The starting design was a 114-residue nanobody (VHH) modelled against a bacterial GIY-YIG domain-containing protein. Its CDR2 ran alongside a target strand, CDR1 and CDR3 reached toward a neighbouring helix, and part of its framework rested on a loop near the target's N-terminus. All structures and binding outcomes described here were computed, and none was measured in an experiment.

Target sequence: MAAKSKPAGKKDKSAPWMLYLLRCTDLSLYTGITNNLARRFQMHQNGKASRYTRTRRPVELCYSEICGSRAQALVRECAVKAYSREKKEKLILAPQHRPASPATARTPSF

Starting nanobody: QVQLQESGGGLVQAGGSLRLSCAASGSVSSFNYAGWYRQAPGKQREFVAISLRRGTSYAGSVKGRFTISRDNAKNTVYLQMNSLEPEDTAVYYCNVLPRTSTYWGQGTQVTVSA

Folding the sequences together gives this model.
């Protein structure tokens, strides 16, 4: 591999599976899962990821979360795809989730 | 569109610490994704840490020693690396997805001597 600063499009097999939402140009939301979000996002922008997003480019990443295994991501994808539009929008607007501290109560970051 | 400035690498003895920074400028609004990857000589690039809108995750080899964090007001992502070992020697790359494109830093060398 000659290029040192940019990935060659290979999937990173060691990353966890993630759920993400894309805002499409028509303001609709696309739900997806991947274990290589940077690569998958670029495929969407290049029109090579799904028929839905290909005709609705440019897209913007507006939400992401760790799922863990592929099986966990598939379960989460199913759940999120069943959310109403309002519930998806609330998910996007929620502050970043922080782990609970043993010494203090968690405070949302704004 | 987006420019990334990585810093904080260098030479350190085993057991030492380094803090890497990746400052983004340009059309950055928020980080729904920020990550650190590394590539050692003769090896494929590997995942180190990611910070998503909800959750963080670490490669097993660095969990408990490395911490990803960010300062959204400064559009900066950090990697705190503690208890460094020679096996952590690599070029470290930050990776962000601020709007409609993916961006990679040019890399910073971390060398851990025995």

In CDR2, the backbones of R53 and R54 hydrogen-bonded to the target strand around S64 and I66, while I50 and L52 covered target M18. Binder N32 met target L61 and C62, binder L97 sat among target A38, F41 and L61, and framework F47 lay over target S14 to P16. This design was the first reference. Each candidate was made from the current reference and replaced it only if predicted binding improved.

The first candidate, N32->W + R54->W + T102->M, greatly reduced predicted binding. It removed the side chains that hydrogen-bonded to the backbone of target L61 and to target Q42, and put two bulky rings beside the strand. No reliable pose emerged, so crowding was only a possible cause, and no single mutation could be blamed.

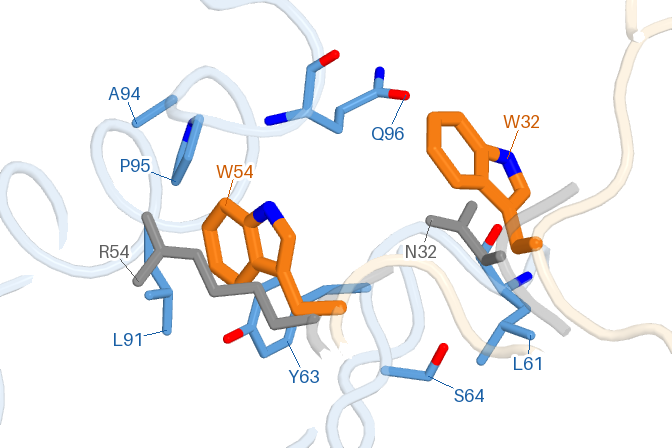
R54->W and N32->W are shown with old side chains in gray, new ones in orange, and target residues including L61, Y63 and S64 in blue. Dashes in these pictures mark polar contacts in a single prediction; some don't hold up in repeat predictions, and the text doesn't count them.

With L52->Y + S57->M + S101->V, predicted binding was also sharply reduced. Binder L52 had fitted between target M18 and the S64 to I66 stretch, S57 had rested on target P16, and S101 had only grazed target F41. The larger side chains may not have fitted, but the candidate could not be placed well enough to tell.

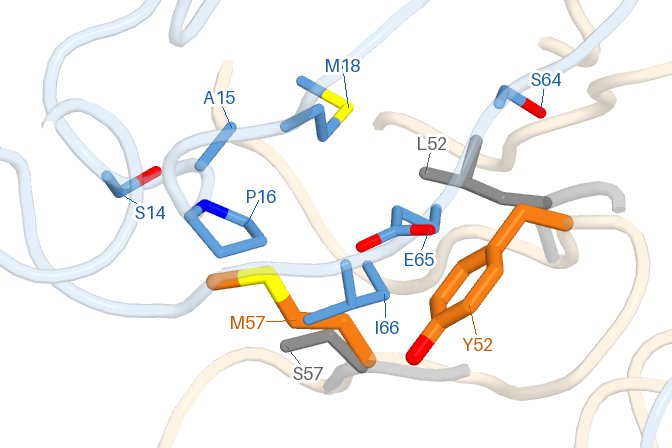
L52->Y and S57->M are overlaid on the reference pose near target P16, M18 and I66.

R54->V improved predicted binding and gave a new reference. Valine kept the arginine's packing against target Y63 and E65 and its backbone hydrogen bonds with S64 and I66, giving up only the contact with target H97. Beta-branched residues favor an extended backbone, so valine plausibly suited this strand pairing better than a long, flexible side chain.

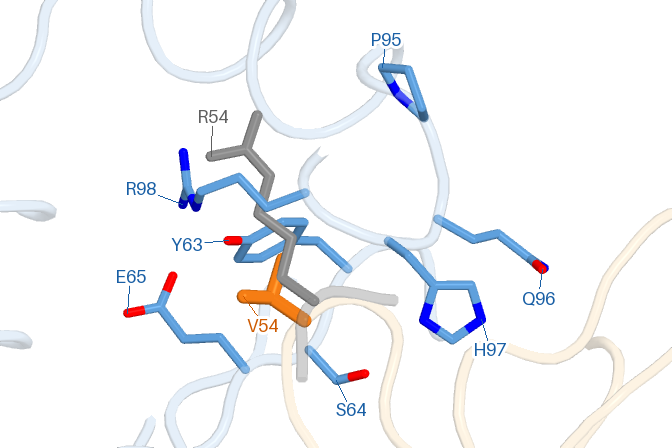
R54->V is shown beside target Y63, S64, E65 and H97.

Next door, R53->V improved predicted binding again and was kept. The arginine had hydrogen-bonded to the target backbone at C62, I92 and A94. Valine lost those bonds but, in a shifted pose, still paired with target S64 and packed against Y63 and P95. A compact, strand-favoring residue seemed to be worth more here than the arginine's polar reach.

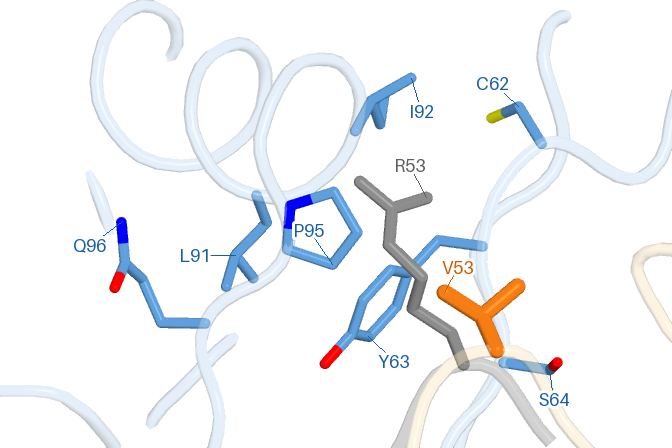
R53->V is shown among target C62, Y63, S64, I92 and P95.

L52->M caused a large reduction in predicted binding. Leucine had packed against target M18, S64, E65 and I66, whereas the methionine version had no dependable pose. Since both residues are hydrophobic and similar in size, the site probably depended on leucine's branched shape, which would also fit the earlier candidate with tyrosine here.

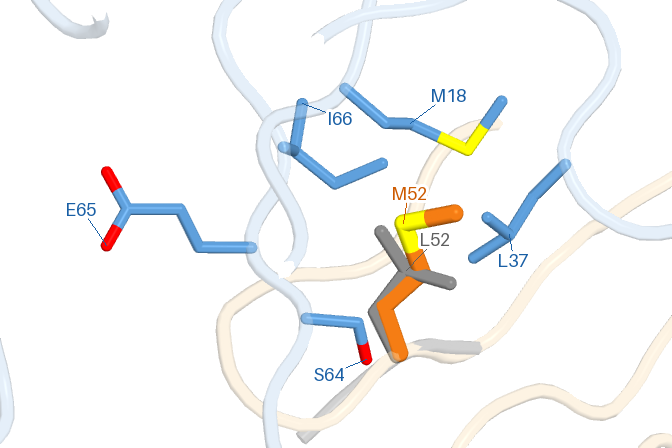
L52->M is overlaid on the reference pose beside target M18 and S64 to I66.

For I50->P + L97->S + Y103->F, predicted binding was strongly reduced. Binder I50 had covered target M18 and L97 had covered target F41 and L61, while Y103 scarcely reached target K4. Proline can disrupt a strand and serine offers little hydrophobic surface, so either could have been responsible, but there was no trustworthy structure to check.

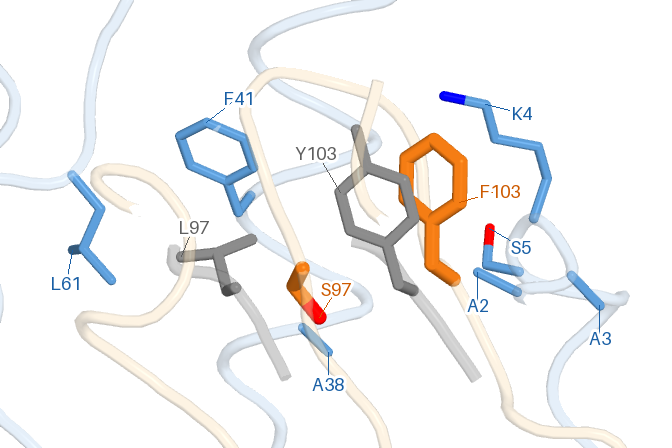
L97->S and Y103->F are overlaid on the reference pose with target K4, A38, F41 and L61.

Y33->R + R99->K + T102->S likewise left predicted binding much reduced. In the reference, Y33 lay against target L37 and A38, T102 against A38, and R99 formed a salt bridge with target E60. Putting a charge against the nonpolar helix surface may have been costly, although the new pose was too uncertain to show this.

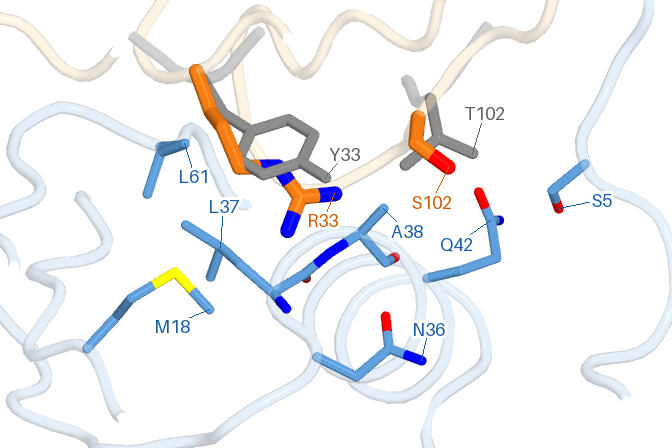
Y33->R and T102->S are overlaid on the reference pose near target L37, A38 and Q42.

The combination Y33->M + A34->E + T56->I improved predicted binding, and all three mutations were carried forward. M33 kept the contact with target L37 but lost A38. Position 34 had no consistent target contact before or after, and position 56 still only brushed target I66. These local contacts did not explain the gain. It may have come from the accompanying shift in pose, which gave binder F47 a backbone hydrogen bond with target K13 and brought binder I50 onto target P16.

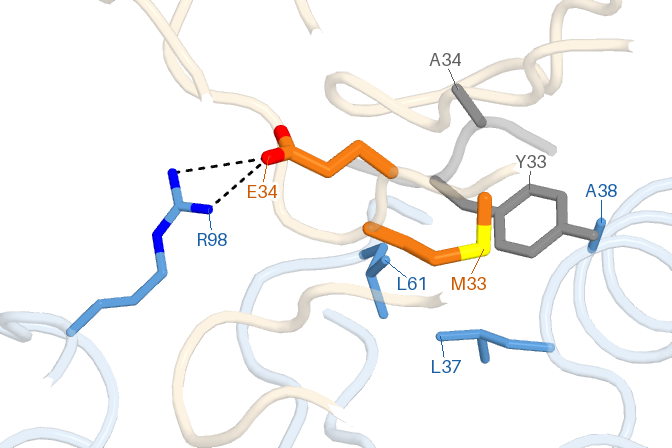
Y33->M and A34->E are shown with target L37, A38, L61 and R98.

After P98->F + S101->A + T102->G, predicted binding was essentially unchanged, and the reference stayed. Position 98 lost a faint contact with target L61, position 101 still skimmed target F41, and glycine gave up the threonine's packing on target A38. As the pose moved, binder L97 gained target L37 and A38 while F47 lost its bond to target K13, so gains and losses may have cancelled.

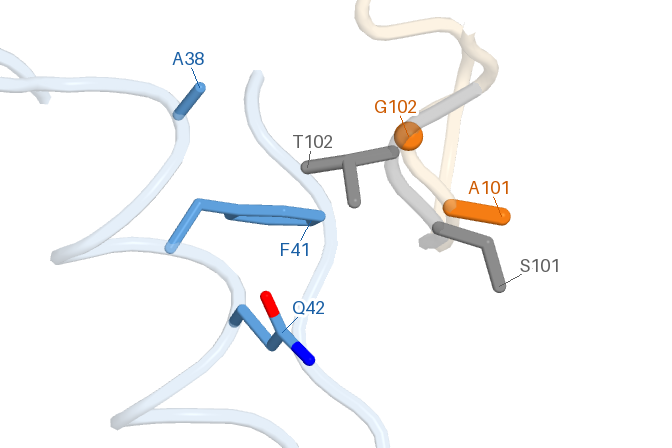
T102->G and S101->A are shown near target A38, F41 and Q42.

N32->I + P98->F + T102->G improved predicted binding and became the reference. Isoleucine lost the asparagine's hydrogen bond to the backbone of target L61, but packed against both L61 and Y63 and kept its own backbone bond to target S64. F98 touched the target only lightly, G102 made no lasting contact, and binder L97 again gained target L37 and A38 in a shifted pose. The previous candidate shared two of these mutations, which pointed to hydrophobic packing by I32 as the likely benefit, though the two candidates also differed at position 101.

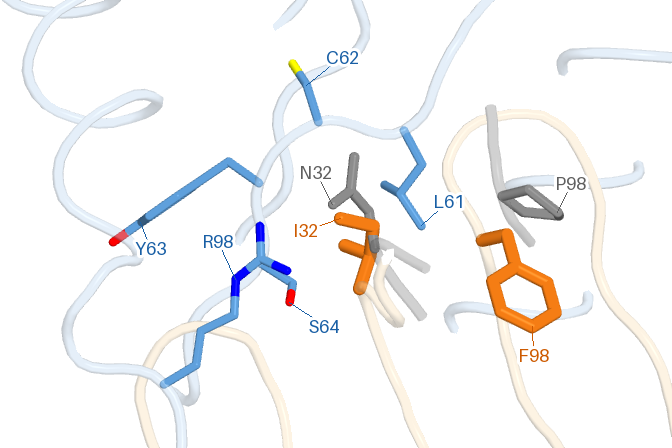
N32->I and P98->F are shown beside target L61 to S64 and R98.

V54->T + S57->T + N95->I reduced predicted binding by a wide margin. T54 still lay against target Y63 and E65 and hydrogen-bonded to the S64 backbone, but its backbone-to-backbone pairing with S64 and I66 was gone. In the altered pose, binder I32 lost target Y63 and S64, I50 lost target P16, and binder R99 approached the like charge of target R23. New contacts from T57 to target I66 and from I95 to target A38, with a salt bridge from binder E34 to target R98, apparently could not make up for the loosened strand.

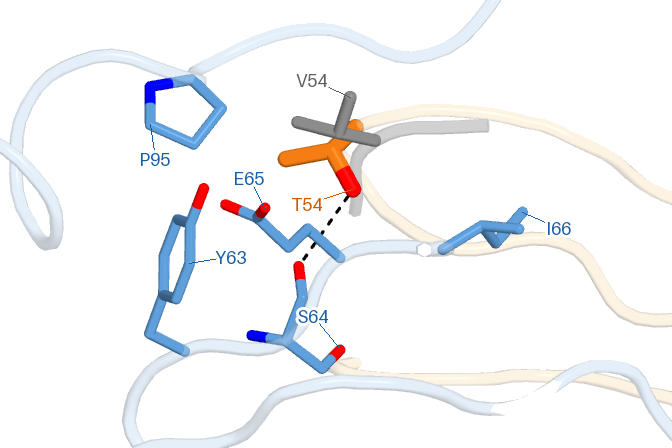
V54->T is shown against target Y63 to I66 and P95.

With I32->T + V53->T + I56->M, predicted binding was reduced. The pose moved and both threonines added hydrogen bonds, T32 to the backbone of target L61 and T53 to target S64, while M56 remained at the fringe of target I66. The extra contacts did not account for the decline. One possibility was that burying hydroxyl groups cost more in lost hydration than the new bonds returned.

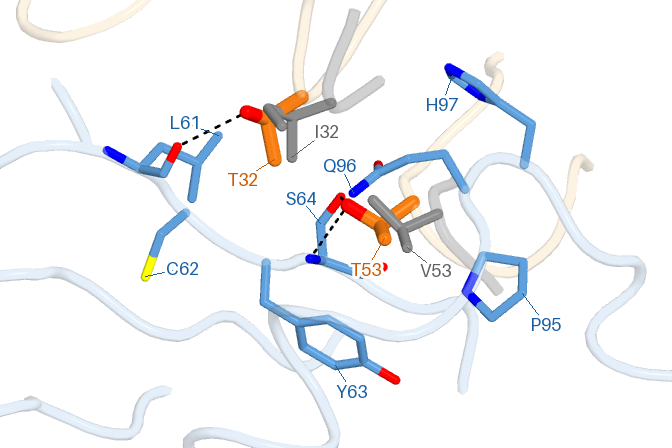
V53->T and I32->T are shown with target L61 to S64 and Q96.

R99->M also reduced predicted binding. Methionine preserved the backbone hydrogen bond with target L61 as the pose shifted, but could not form the arginine's salt bridge with target E60. This single mutation suggested that the charge pair contributed to the interface.

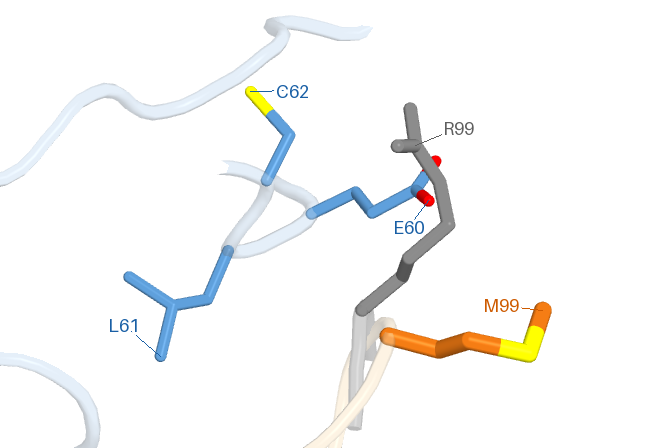
R99->M is shown next to target E60, L61 and C62.

L97->M left predicted binding about the same and was not adopted. Methionine covered the same target residues as leucine, namely L37, A38, F41 and L61, although the pose shifted and binder T100 lost its backbone bond to target Q45. This hydrophobic patch appeared more forgiving of shape than the site around binder L52.

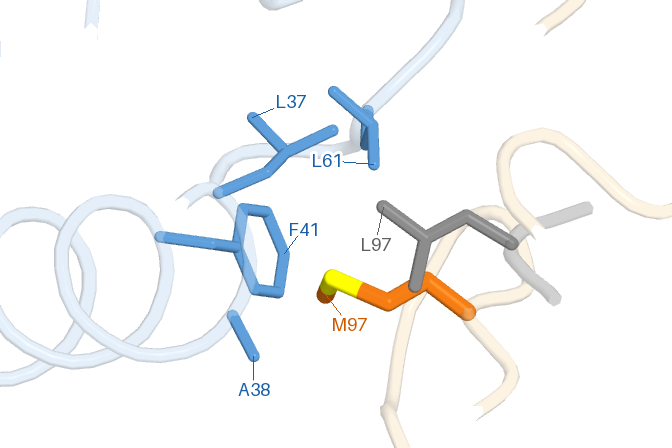
L97->M is shown among target L37, A38, F41 and L61.

V53->E + Y58->H + T100->A brought a steep reduction in predicted binding. V53 had packed against target Y63, T100 had contacted target E60 and Q45, and Y58 had no regular partner on the target. A carboxylate in the paired strand could have been unfavorable, but without a credible pose or separate mutations the cause remained open.

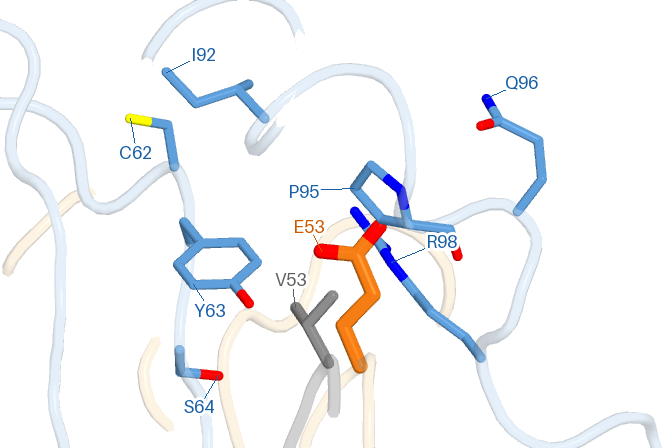
V53->E is overlaid on the reference pose near target C62, Y63, S64 and Q96.

The reversion V53->R reduced predicted binding. Arginine recovered its hydrogen bonds to the target backbone at C62, I92 and A94, and the shifted pose added a backbone bond from binder L52 to target Q96. Valine was thus preferred in two different backgrounds despite making fewer bonds, perhaps because immobilizing and partly burying an arginine is costly.

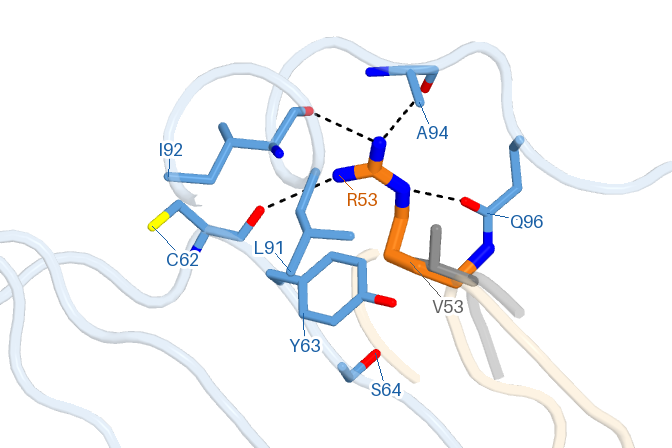
V53->R is shown among target C62, Y63, I92, A94 and Q96.

I56->V made no appreciable difference to predicted binding, and I56 was retained. Although the pose moved, either side chain only brushed target I66, consistent with a peripheral position where one carbon mattered little.

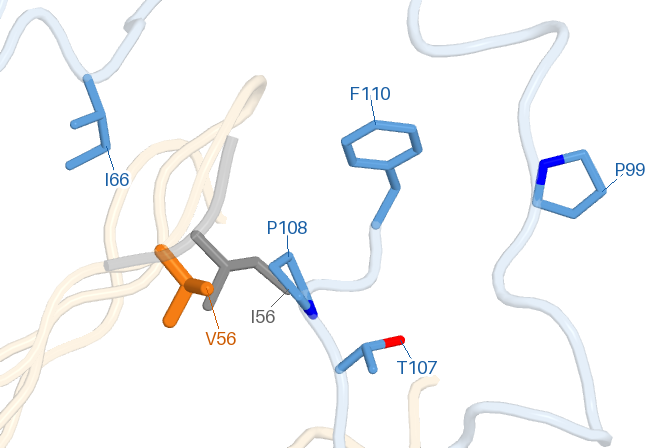
I56->V is shown near target I66, P99 and F110.

The best design overall was the reference established by N32->I + P98->F + T102->G. Relative to the start it carried N32->I + Y33->M + A34->E + R53->V + R54->V + T56->I + P98->F + T102->G. Its predicted binding was greatly improved, and its interface was modelled with confidence.

Final nanobody: QVQLQESGGGLVQAGGSLRLSCAASGSVSSFIMEGWYRQAPGKQREFVAISLVVGISYAGSVKGRFTISRDNAKNTVYLQMNSLEPEDTAVYYCNVLFRTSGYWGQGTQVTVSA

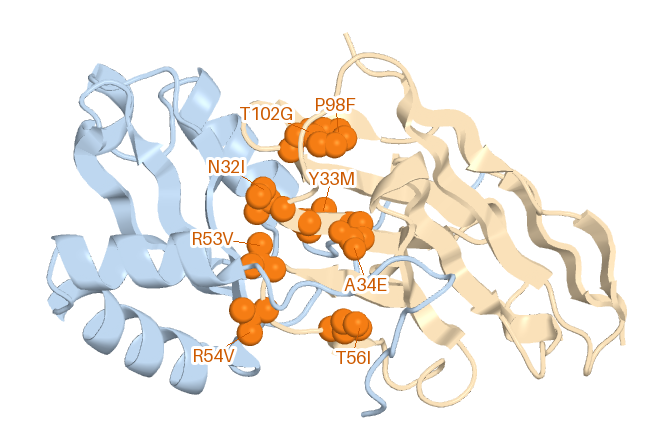
The final complex is shown with the target in pale blue, the binder in pale orange, and side chains that differ from the start as orange spheres.

Against this target, the predictions favored a binder that paired its CDR2 backbone with target S64 and I66 and surrounded that pairing with compact hydrophobic side chains. The clearest evidence was for valine at binder positions 53 and 54 and leucine at 52. Isoleucine at 32, against target L61 and Y63, was supported only in combination. In CDR3, the predictions favored leucine or methionine at 97 on the target's L37, A38, F41 and L61 patch, and arginine at 99 opposite target E60. Binder M33 on target L37, I50 on target P16 and M18, F47 on target S14 to P16, and a salt bridge from E46 to target K13 extended the final interface, though none was tested alone.

The predictions disfavored arginine at binder position 53 or 54, methionine at 52, and loss of the charge at 99. Candidates with tryptophan or threonine at 32 or 54, threonine or glutamate at 53, arginine at 33, proline at 50, tyrosine at 52 or serine at 97 also fared worse, always alongside other mutations. Extra side-chain hydrogen bonds were a poor guide to predicted binding, which seemed to depend more on intact backbone pairing and well-fitted nonpolar contacts.